Side-chain edits in a minibinder directed at a nuclear transport factor 2 family protein

The starting design was an 81-residue minibinder that lay against its target, a nuclear transport factor 2 family protein from Xanthomonadales, mainly through its first helix, the following loop and its fourth helix. All structures and binding outcomes described here came from computation, and none was measured.

Target sequence (possibly one domain of the protein): MRDPRAGRIGRQGDDIAFVPRDERLHGRTLEEVAMDRDQANALWKLEERFWLGSADFYAAHLAEHALMVLPPPAGMLDRQATIESIGAGARWRRVSFEARHAVTGSPTTAVLAYMAHAERDAPGSTYRAQCSSTYVHEQGQWRLLLHQQTPTAQTDADKG

Starting binder sequence: MSADDRELERLLEDARAQRGQPGMGLSDDELDRLEAAESDEEALRVIDNFFEGESRRFREAARPNLLAFAARIRELKRRRR

This is the structural model for those sequences.
Amino acid sequence: MRDPRAGRIGRQGDDIAFVPRDERLHGRTLEEVAMDRDQANALWKLEERFWLGSADFYAAHLAEHALMVLPPPAGMLDRQATIESIGAGARWRRVSFEARHAVTGSPTTAVLAYMAHAERDAPGSTYRAQCSSTYVHEQGQWRLLLHQQTPTAQTDADKG
Amino acid sequence: MSADDRELERLLEDARAQRGQPGMGLSDDELDRLEAAESDEEALRVIDNFFEGESRRFREAARPNLLAFAARIRELKRRRR
């Protein structure tokens, strides 16, 4: 039986149901078994809050050495620069995630991959990107370690 | 339209679409001024004016990124001539 909890096989959405594997599996304990549906849902809620959230949210949920890998002009930002930049401009007003994947490599590491559709404060402009986020579980909570976006080409309908 | 014209247009369109990002605070007016700048000194002033009033930490982390962005615009404009 494949180990859906191993987190090395991409699956869409929250219906990825990982079954715990035998504890005797070499290098793969029950703690390394697939993230359950409630954990996946919690991470997707955190992800949305990072897109929409305030500096206080970032300060509470970014890992100590977090990196944001954003397209130009923003570029690469470390944790503190990210937090301080939130007051420099408008935030996204709305985001949705499609083609969602949630995988784990260990009980303390999870990766989300998805396509984001985001809108800023004015109608008529939609931002699209393929994204990934790596979370680590530290001191009783999940914290964002790495976030990356690659803008995607808009369809003709999106440019209309 | 040349390949450089298309790349410049795409670069500016992508930037305008990203105003919700952390670290992206350039306004439409600032992007318009970067696009219109006729010298590197003019582009630099747009970037430095953007950072007026921002924290030192953010400026130190983000200024190289915004300078590289402005320099790319300047390079594409020079190559169109």

The binder's loop from Gly20 to Gly23 ran past target Leu70, Ser85, Arg91 and Trp92, forming hydrogen bonds through both backbone and side chain. Binder Ala15, Met24, Leu26, Leu66 and Phe69 gathered around Pro73 in a proline-rich target loop, while binder Arg57 and Phe58 met the target helix bearing Glu84. Each trial was built on, and compared with, the best design up to that point, called the parent sequence.

Trial 1. N65Y left the binder's predicted hold on the target looser than that of the parent sequence. Asn65, in the binder's fourth helix, had hydrogen-bonded to the backbone of target Ala74 and Met76 and rested against Ala74 and Gly75. Tyrosine lay against Gly75 and Met76 without those bonds. Exposed backbone probably suited a short amide better than a bulky ring, and the edit was discarded.

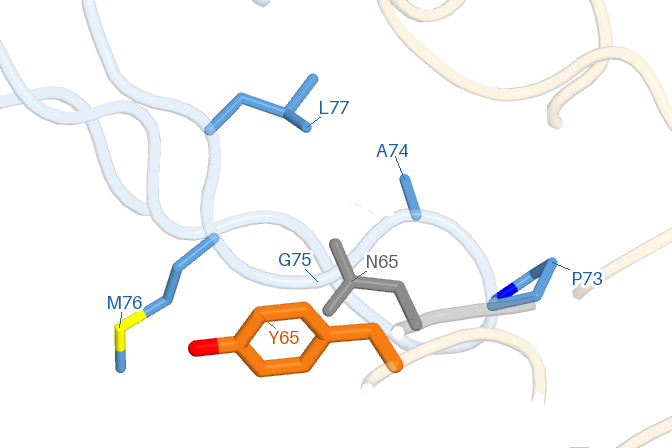
N65Y beside target Pro73 to Leu77, with the old side chain in gray, the new one in orange and target residues in blue. Throughout, dashed lines are the polar contacts of just the one model drawn; the text follows the consensus of the predictions, so the two can differ.

Trial 2. Introduced together into the parent sequence, Q18I and N65F produced a large predicted loss in binding. Gln18, in the binder's first helix, had touched target Pro71 and Tyr127 and hydrogen-bonded to the backbone of Pro72. Neither isoleucine nor phenylalanine has a side chain able to replace the bonds of the amide it displaced, which may explain the loss. The variant could not be placed reliably on the target, so its contacts were unknown, and neither edit was kept.

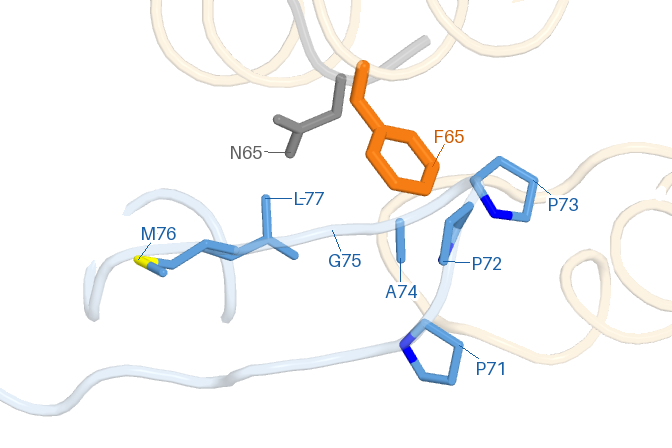
N65F near target Pro71 to Leu77, with the variant laid onto the earlier design's pose.

Trial 3. The predicted grip of the G23M and E54L variant loosened greatly. Binder Gly23 had formed a backbone hydrogen bond with target Ser85, whereas Glu54, in another binder loop, only grazed target Ala88. No dependable binding arrangement emerged. Methionine may have crowded a loop that needed the small size and flexibility of glycine, but the edits were not tested apart, and both were dropped.

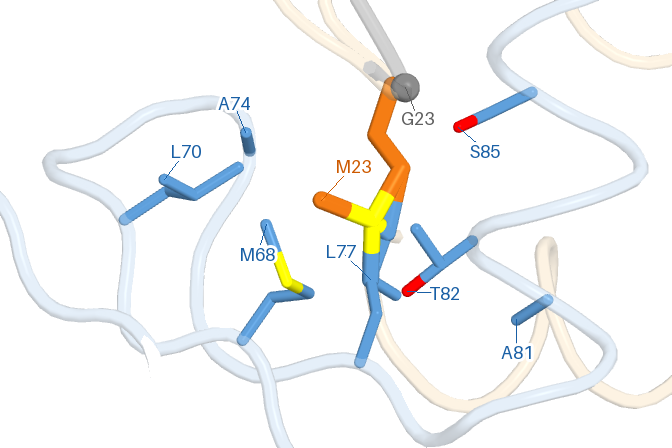
G23M among target Met68, Leu70, Ala81, Thr82 and Ser85.

Trial 4. Q18V with G20Q left the modelled hold far looser than that of the parent sequence. Valine removed the amide with which binder Gln18 had bonded to target Pro72. Glutamine added a side chain where binder Gly20 had brought its backbone close enough to bond with target Arg91 and Trp92. Either change could have upset this closely fitted region, but the variant's position on the target was too uncertain to tell. Neither was retained.

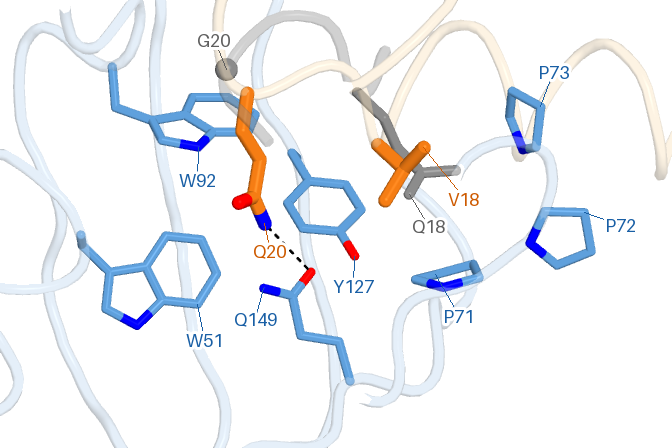
Q18V and G20Q near target Pro71, Pro72, Trp92, Tyr127 and Gln149.

Trial 5. Introduced into the parent sequence, S55G produced a predicted gain in binding. Ser55, in the loop before the binder's fourth helix, had hydrogen-bonded to target Glu84, which glycine scarcely reached. Binder Arg57, however, exchanged its packing against Glu84 for a backbone hydrogen bond to it and came to rest on target Ala81. Binder Ala15 and Leu26 lost contact with target Pro73. The more flexible glycine may have let the start of the helix settle better against the target, outweighing the lost contacts. S55G was carried forward.

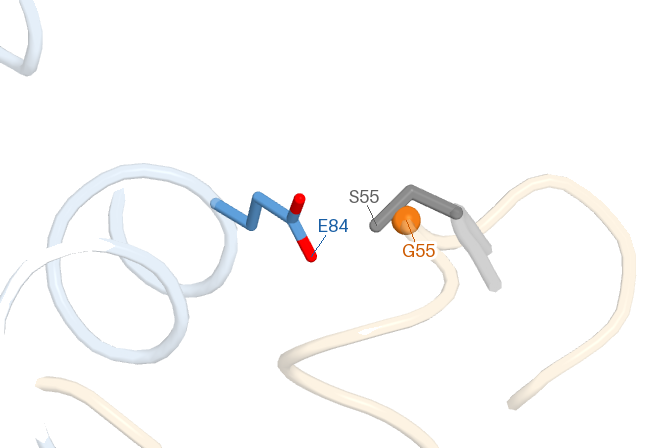
S55G next to target Glu84.

Trial 6. The grip of the R19Q and A61Q variant was predicted to tighten. Binder Arg19, in the loop after the first helix, had placed a positive charge beside target Arg120; neutral glutamine kept the contact and added a hydrogen bond. In the fourth helix, Ala61 had hardly reached the target. Gln61 spanned the gap, lying against target Leu77, Asp78 and Ala81 and bonding to both the backbone and side chain of Asp78, on which binder Arg57 now also packed. Relief of repulsion and filling of a gap were both plausible contributions, though their shares were unresolved. Both edits entered the parent sequence.

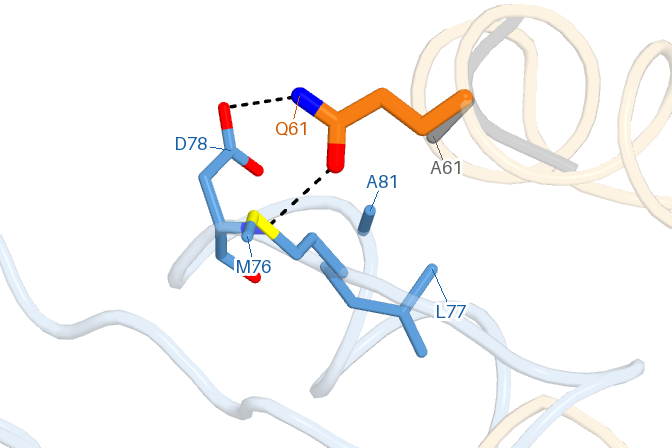
A61Q facing target Met76, Leu77, Asp78 and Ala81.

Trial 7. Q21S left the predicted hold about as it was. Gln21, in the binder's loop, had lain against target Trp92 and Tyr127 and hydrogen-bonded to Tyr127 and Gln149. Serine preserved only the bond to Gln149, while neighboring binder Pro22 gained contact with target Thr82. A small polar residue therefore seemed sufficient here, but the parent sequence was left unchanged.

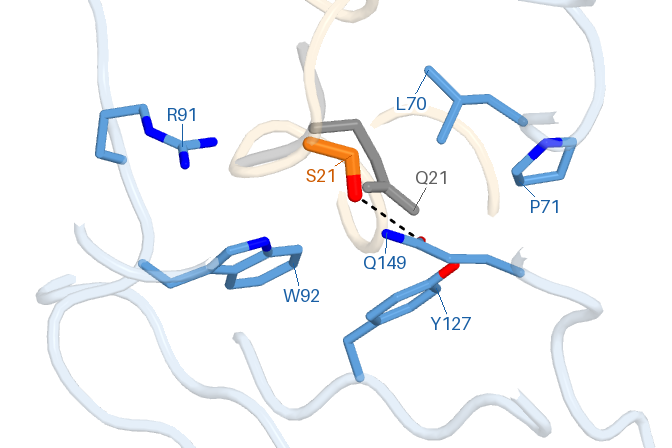
Q21S near target Arg91, Trp92, Tyr127 and Gln149.

Trial 8. Introduced into the parent sequence, F58L and N65Y produced a large computed loss in binding. Leucine preserved the contacts of binder Phe58 with target Ala81 and Ser85 and its backbone bond to Glu84, and also packed against Glu84. Tyr65 touched target Pro73 and Gly75 but lacked the bond from Asn65 to the Ala74 backbone. That missing bond was the likelier cause, given trial 1, although F58L could have contributed. A new salt bridge between binder Glu13 and target Lys159 did not rescue the variant, which was set aside.

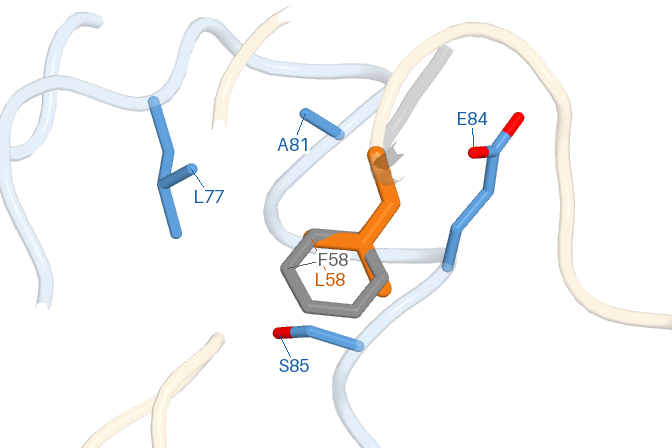
F58L against target Leu77, Ala81, Glu84 and Ser85.

Trial 9. The modelled grip of the Q21S and M24P variant tightened. Binder Ser21 held the bond to target Gln149 and added a backbone bond to Arg91. Further along the loop, Met24 had touched target Pro73, whereas Pro24 covered both Pro73 and Ala74. Binder Pro22 gained contact with target Tyr58 and Thr82, and binder Asp14 with target Pro151, although the bond from binder Gln19 to target Arg120 disappeared. Since Q21S alone had been neutral in the same parent sequence, the gain pointed to M24P, at least alongside serine. Proline may have stiffened the loop in a shape that fitted the target. Both edits were carried forward.

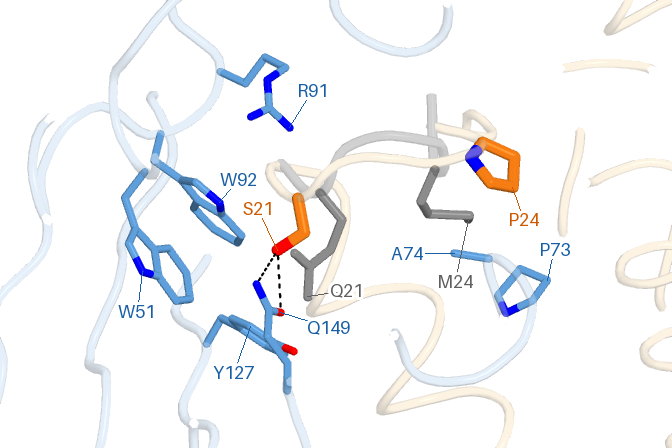
Q21S and M24P near target Pro73, Ala74, Arg91, Trp92 and Gln149.

Trial 10. E13Q with R56T left the predicted hold looser than that of the parent sequence. Glu13, in the binder's first helix, had only brushed target Gln154, and glutamine found no stable partner. Arg56, at the start of the fourth helix, had made a backbone bond to target Glu84, which threonine hardly touched. Binder Asp14 and Phe69 also lost contact with target Pro151 and Pro72, respectively, while binder Gln19 regained its bond to target Arg120. Weaker anchoring at Glu84 was a possible cause, but neither edit was isolated, and neither was kept.

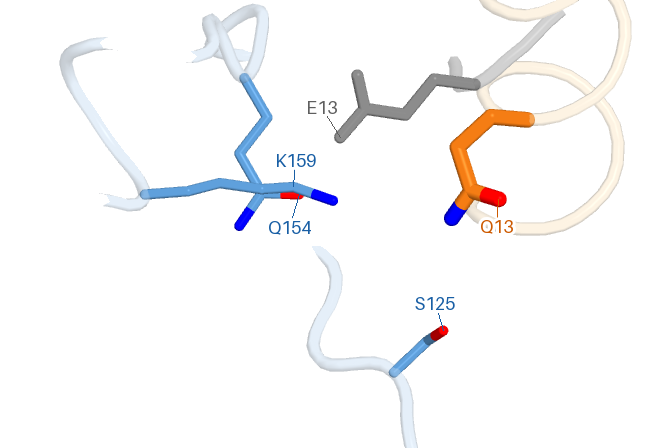
E13Q near target Ser125, Gln154 and Lys159.

Trial 11. Introduced alone into the current parent sequence, N65Y produced a large predicted loss in binding. Tyrosine touched target Ala74 and Gly75 but again gave up the hydrogen bond to the Ala74 backbone, and binder Pro24 lost contact with target Pro73. The ring thus appeared to disturb a neighboring contact as well as removing a polar anchor. Asn65 was retained.

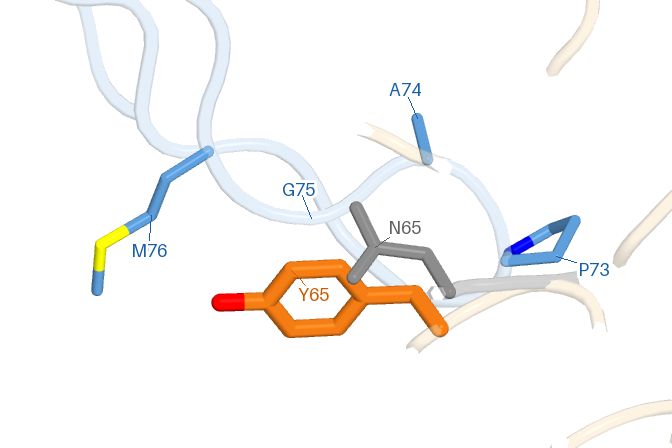
N65Y beside target Pro73, Ala74, Gly75 and Met76.

Trial 12. The grip of the S21P variant was predicted to loosen sharply. Proline at this binder loop position nestled among target Trp51, Tyr58, Ile86, Arg91 and Trp92 and made a backbone bond to Trp92, but the bonds of serine to Arg91 and Gln149 were gone. Binder Gly20 lost its own bond to Trp92, and binder Asp14 and Pro22 parted from target Pro151 and Thr82, respectively. Both glutamine and serine had bonded to Gln149, suggesting that this position needed a polar group more than added hydrophobic contact; proline may also have distorted the loop. The edit was rejected.

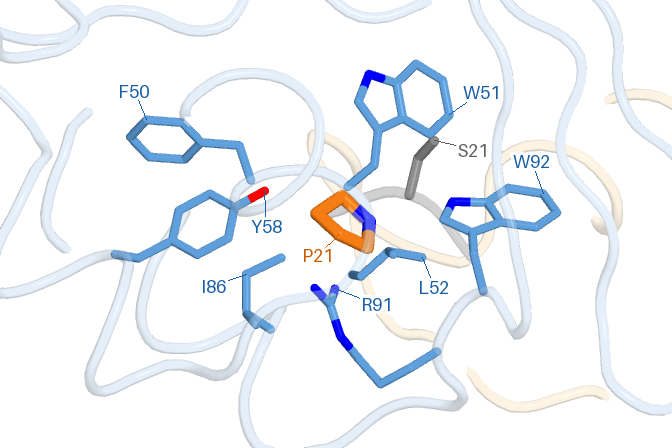
S21P among target Trp51, Tyr58, Ile86, Arg91 and Trp92.

Trial 13. D14N with N65Y left the computed hold far looser than that of the parent sequence. In the binder's first helix, Asn14 rested on target Pro151 as aspartate had. Tyr65 spread over target Ala74, Gly75 and Met76 without the backbone bond, while binder Pro24 left target Pro73 and binder Arg56 lost its bond to target Glu84. N65Y alone had caused a large loss, so little could be inferred about D14N. Both were discarded.

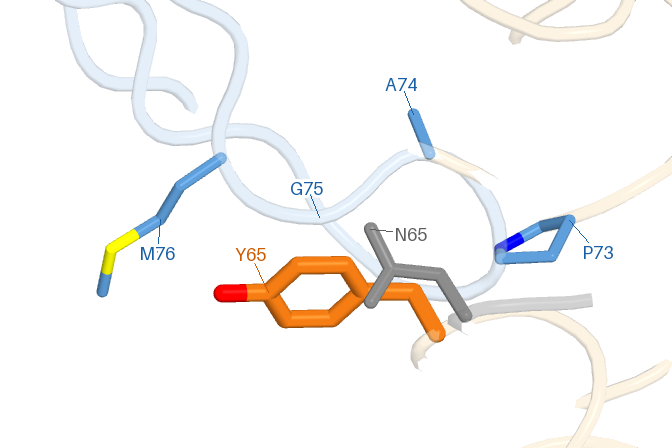
N65Y alongside target Pro73 to Met76.

Trial 14. Introduced into the current parent sequence, F58L and N65Y produced a large predicted loss in binding. Binder Leu58 again kept the contacts of phenylalanine with the target helix, and Tyr65 again failed to bond to target Ala74. Binder Pro22, Pro24 and Arg56 lost their interactions with target Tyr58, Pro73 and Glu84, respectively. The tyrosine was probably enough to account for the outcome, leaving the effect of leucine uncertain. Neither edit was adopted.

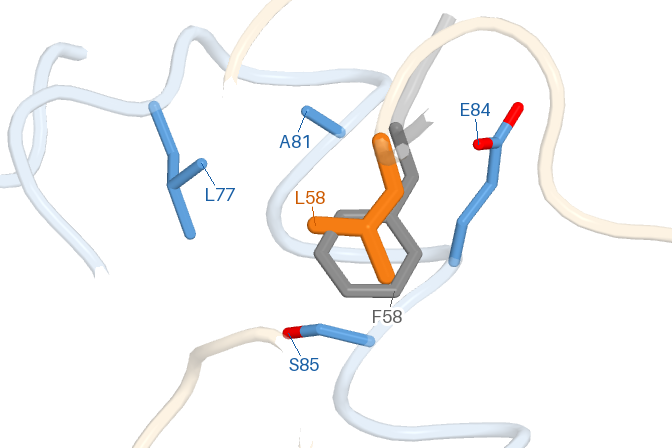
F58L facing target Leu77, Ala81, Glu84 and Ser85.

Trial 15. The predicted grip of the E54K and F58L variant loosened. Binder Glu54 had only skimmed target Glu84, and lysine settled on target Ala88 without forming a salt bridge to that glutamate. Binder Leu58 kept the backbone bond to Glu84 and touched Glu84 and Ser85, but no longer reached Ala81. Binder Arg56 lost its bond to Glu84, although binder Gln19 recovered its bond to target Arg120. The smaller leucine may have covered the target helix less well, but E54K could not be excluded as the cause. The parent sequence stood.

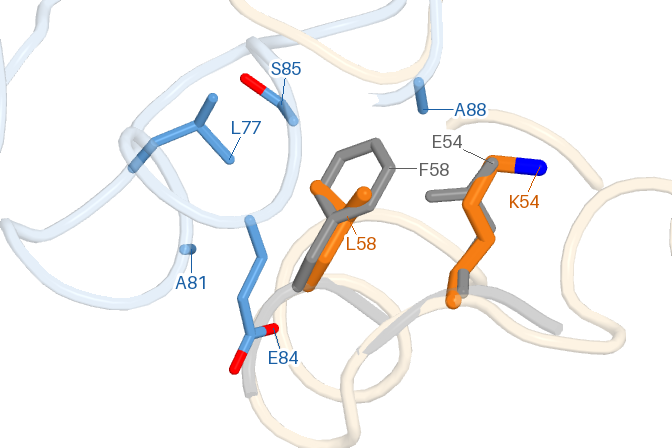
F58L and E54K near target Ala81, Glu84, Ser85 and Ala88.

The best design overall came from trial 9 and carried R19Q, Q21S, M24P, S55G and A61Q. It was predicted to bind far better than the starting design, with a confidently modelled interface.

Final binder sequence: MSADDRELERLLEDARAQQGSPGPGLSDDELDRLEAAESDEEALRVIDNFFEGEGRRFREQARPNLLAFAARIRELKRRRR

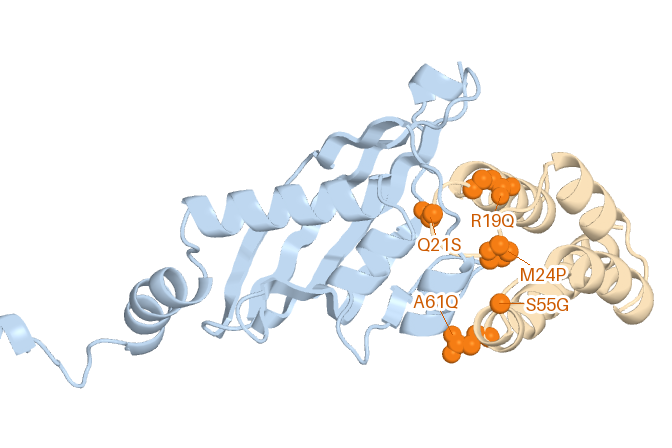
The whole final complex, with the target in pale blue, the binder in pale orange and the side chains that differ from the start as orange spheres.

The predictions favored a binder whose loop fitted closely and kept its hydrogen bonds. Gly20 bonded to target Arg91 and Trp92, and Gly23 to Ser85, while Pro22 lay among target Tyr58, Met68, Leu70, Thr82 and Ile86. Position 21 suited a polar side chain, serine or glutamine, that reached target Gln149, and position 24 suited proline. The target's proline-rich loop was met by nonpolar binder Pro24, Leu66 and Phe69, and its backbone by the amides of Gln18 and Asn65.

Along the target helix and the strand before it, the predictions favored flexible glycine at binder position 55, backbone bonds from Arg56, Arg57 and Phe58 to target Glu84, and a salt bridge from Arg57 to target Asp78. Glutamine at 61, also bonding to Asp78, and neutral glutamine at 19, beside target Arg120, were favored as a pair. The clearest features to avoid were tyrosine at 65 and proline at 21. Nonpolar residues at 18, side chains at 20 or 23, threonine at 56 and leucine at 58 appeared only in combinations predicted to bind less well, so the case against each was less certain.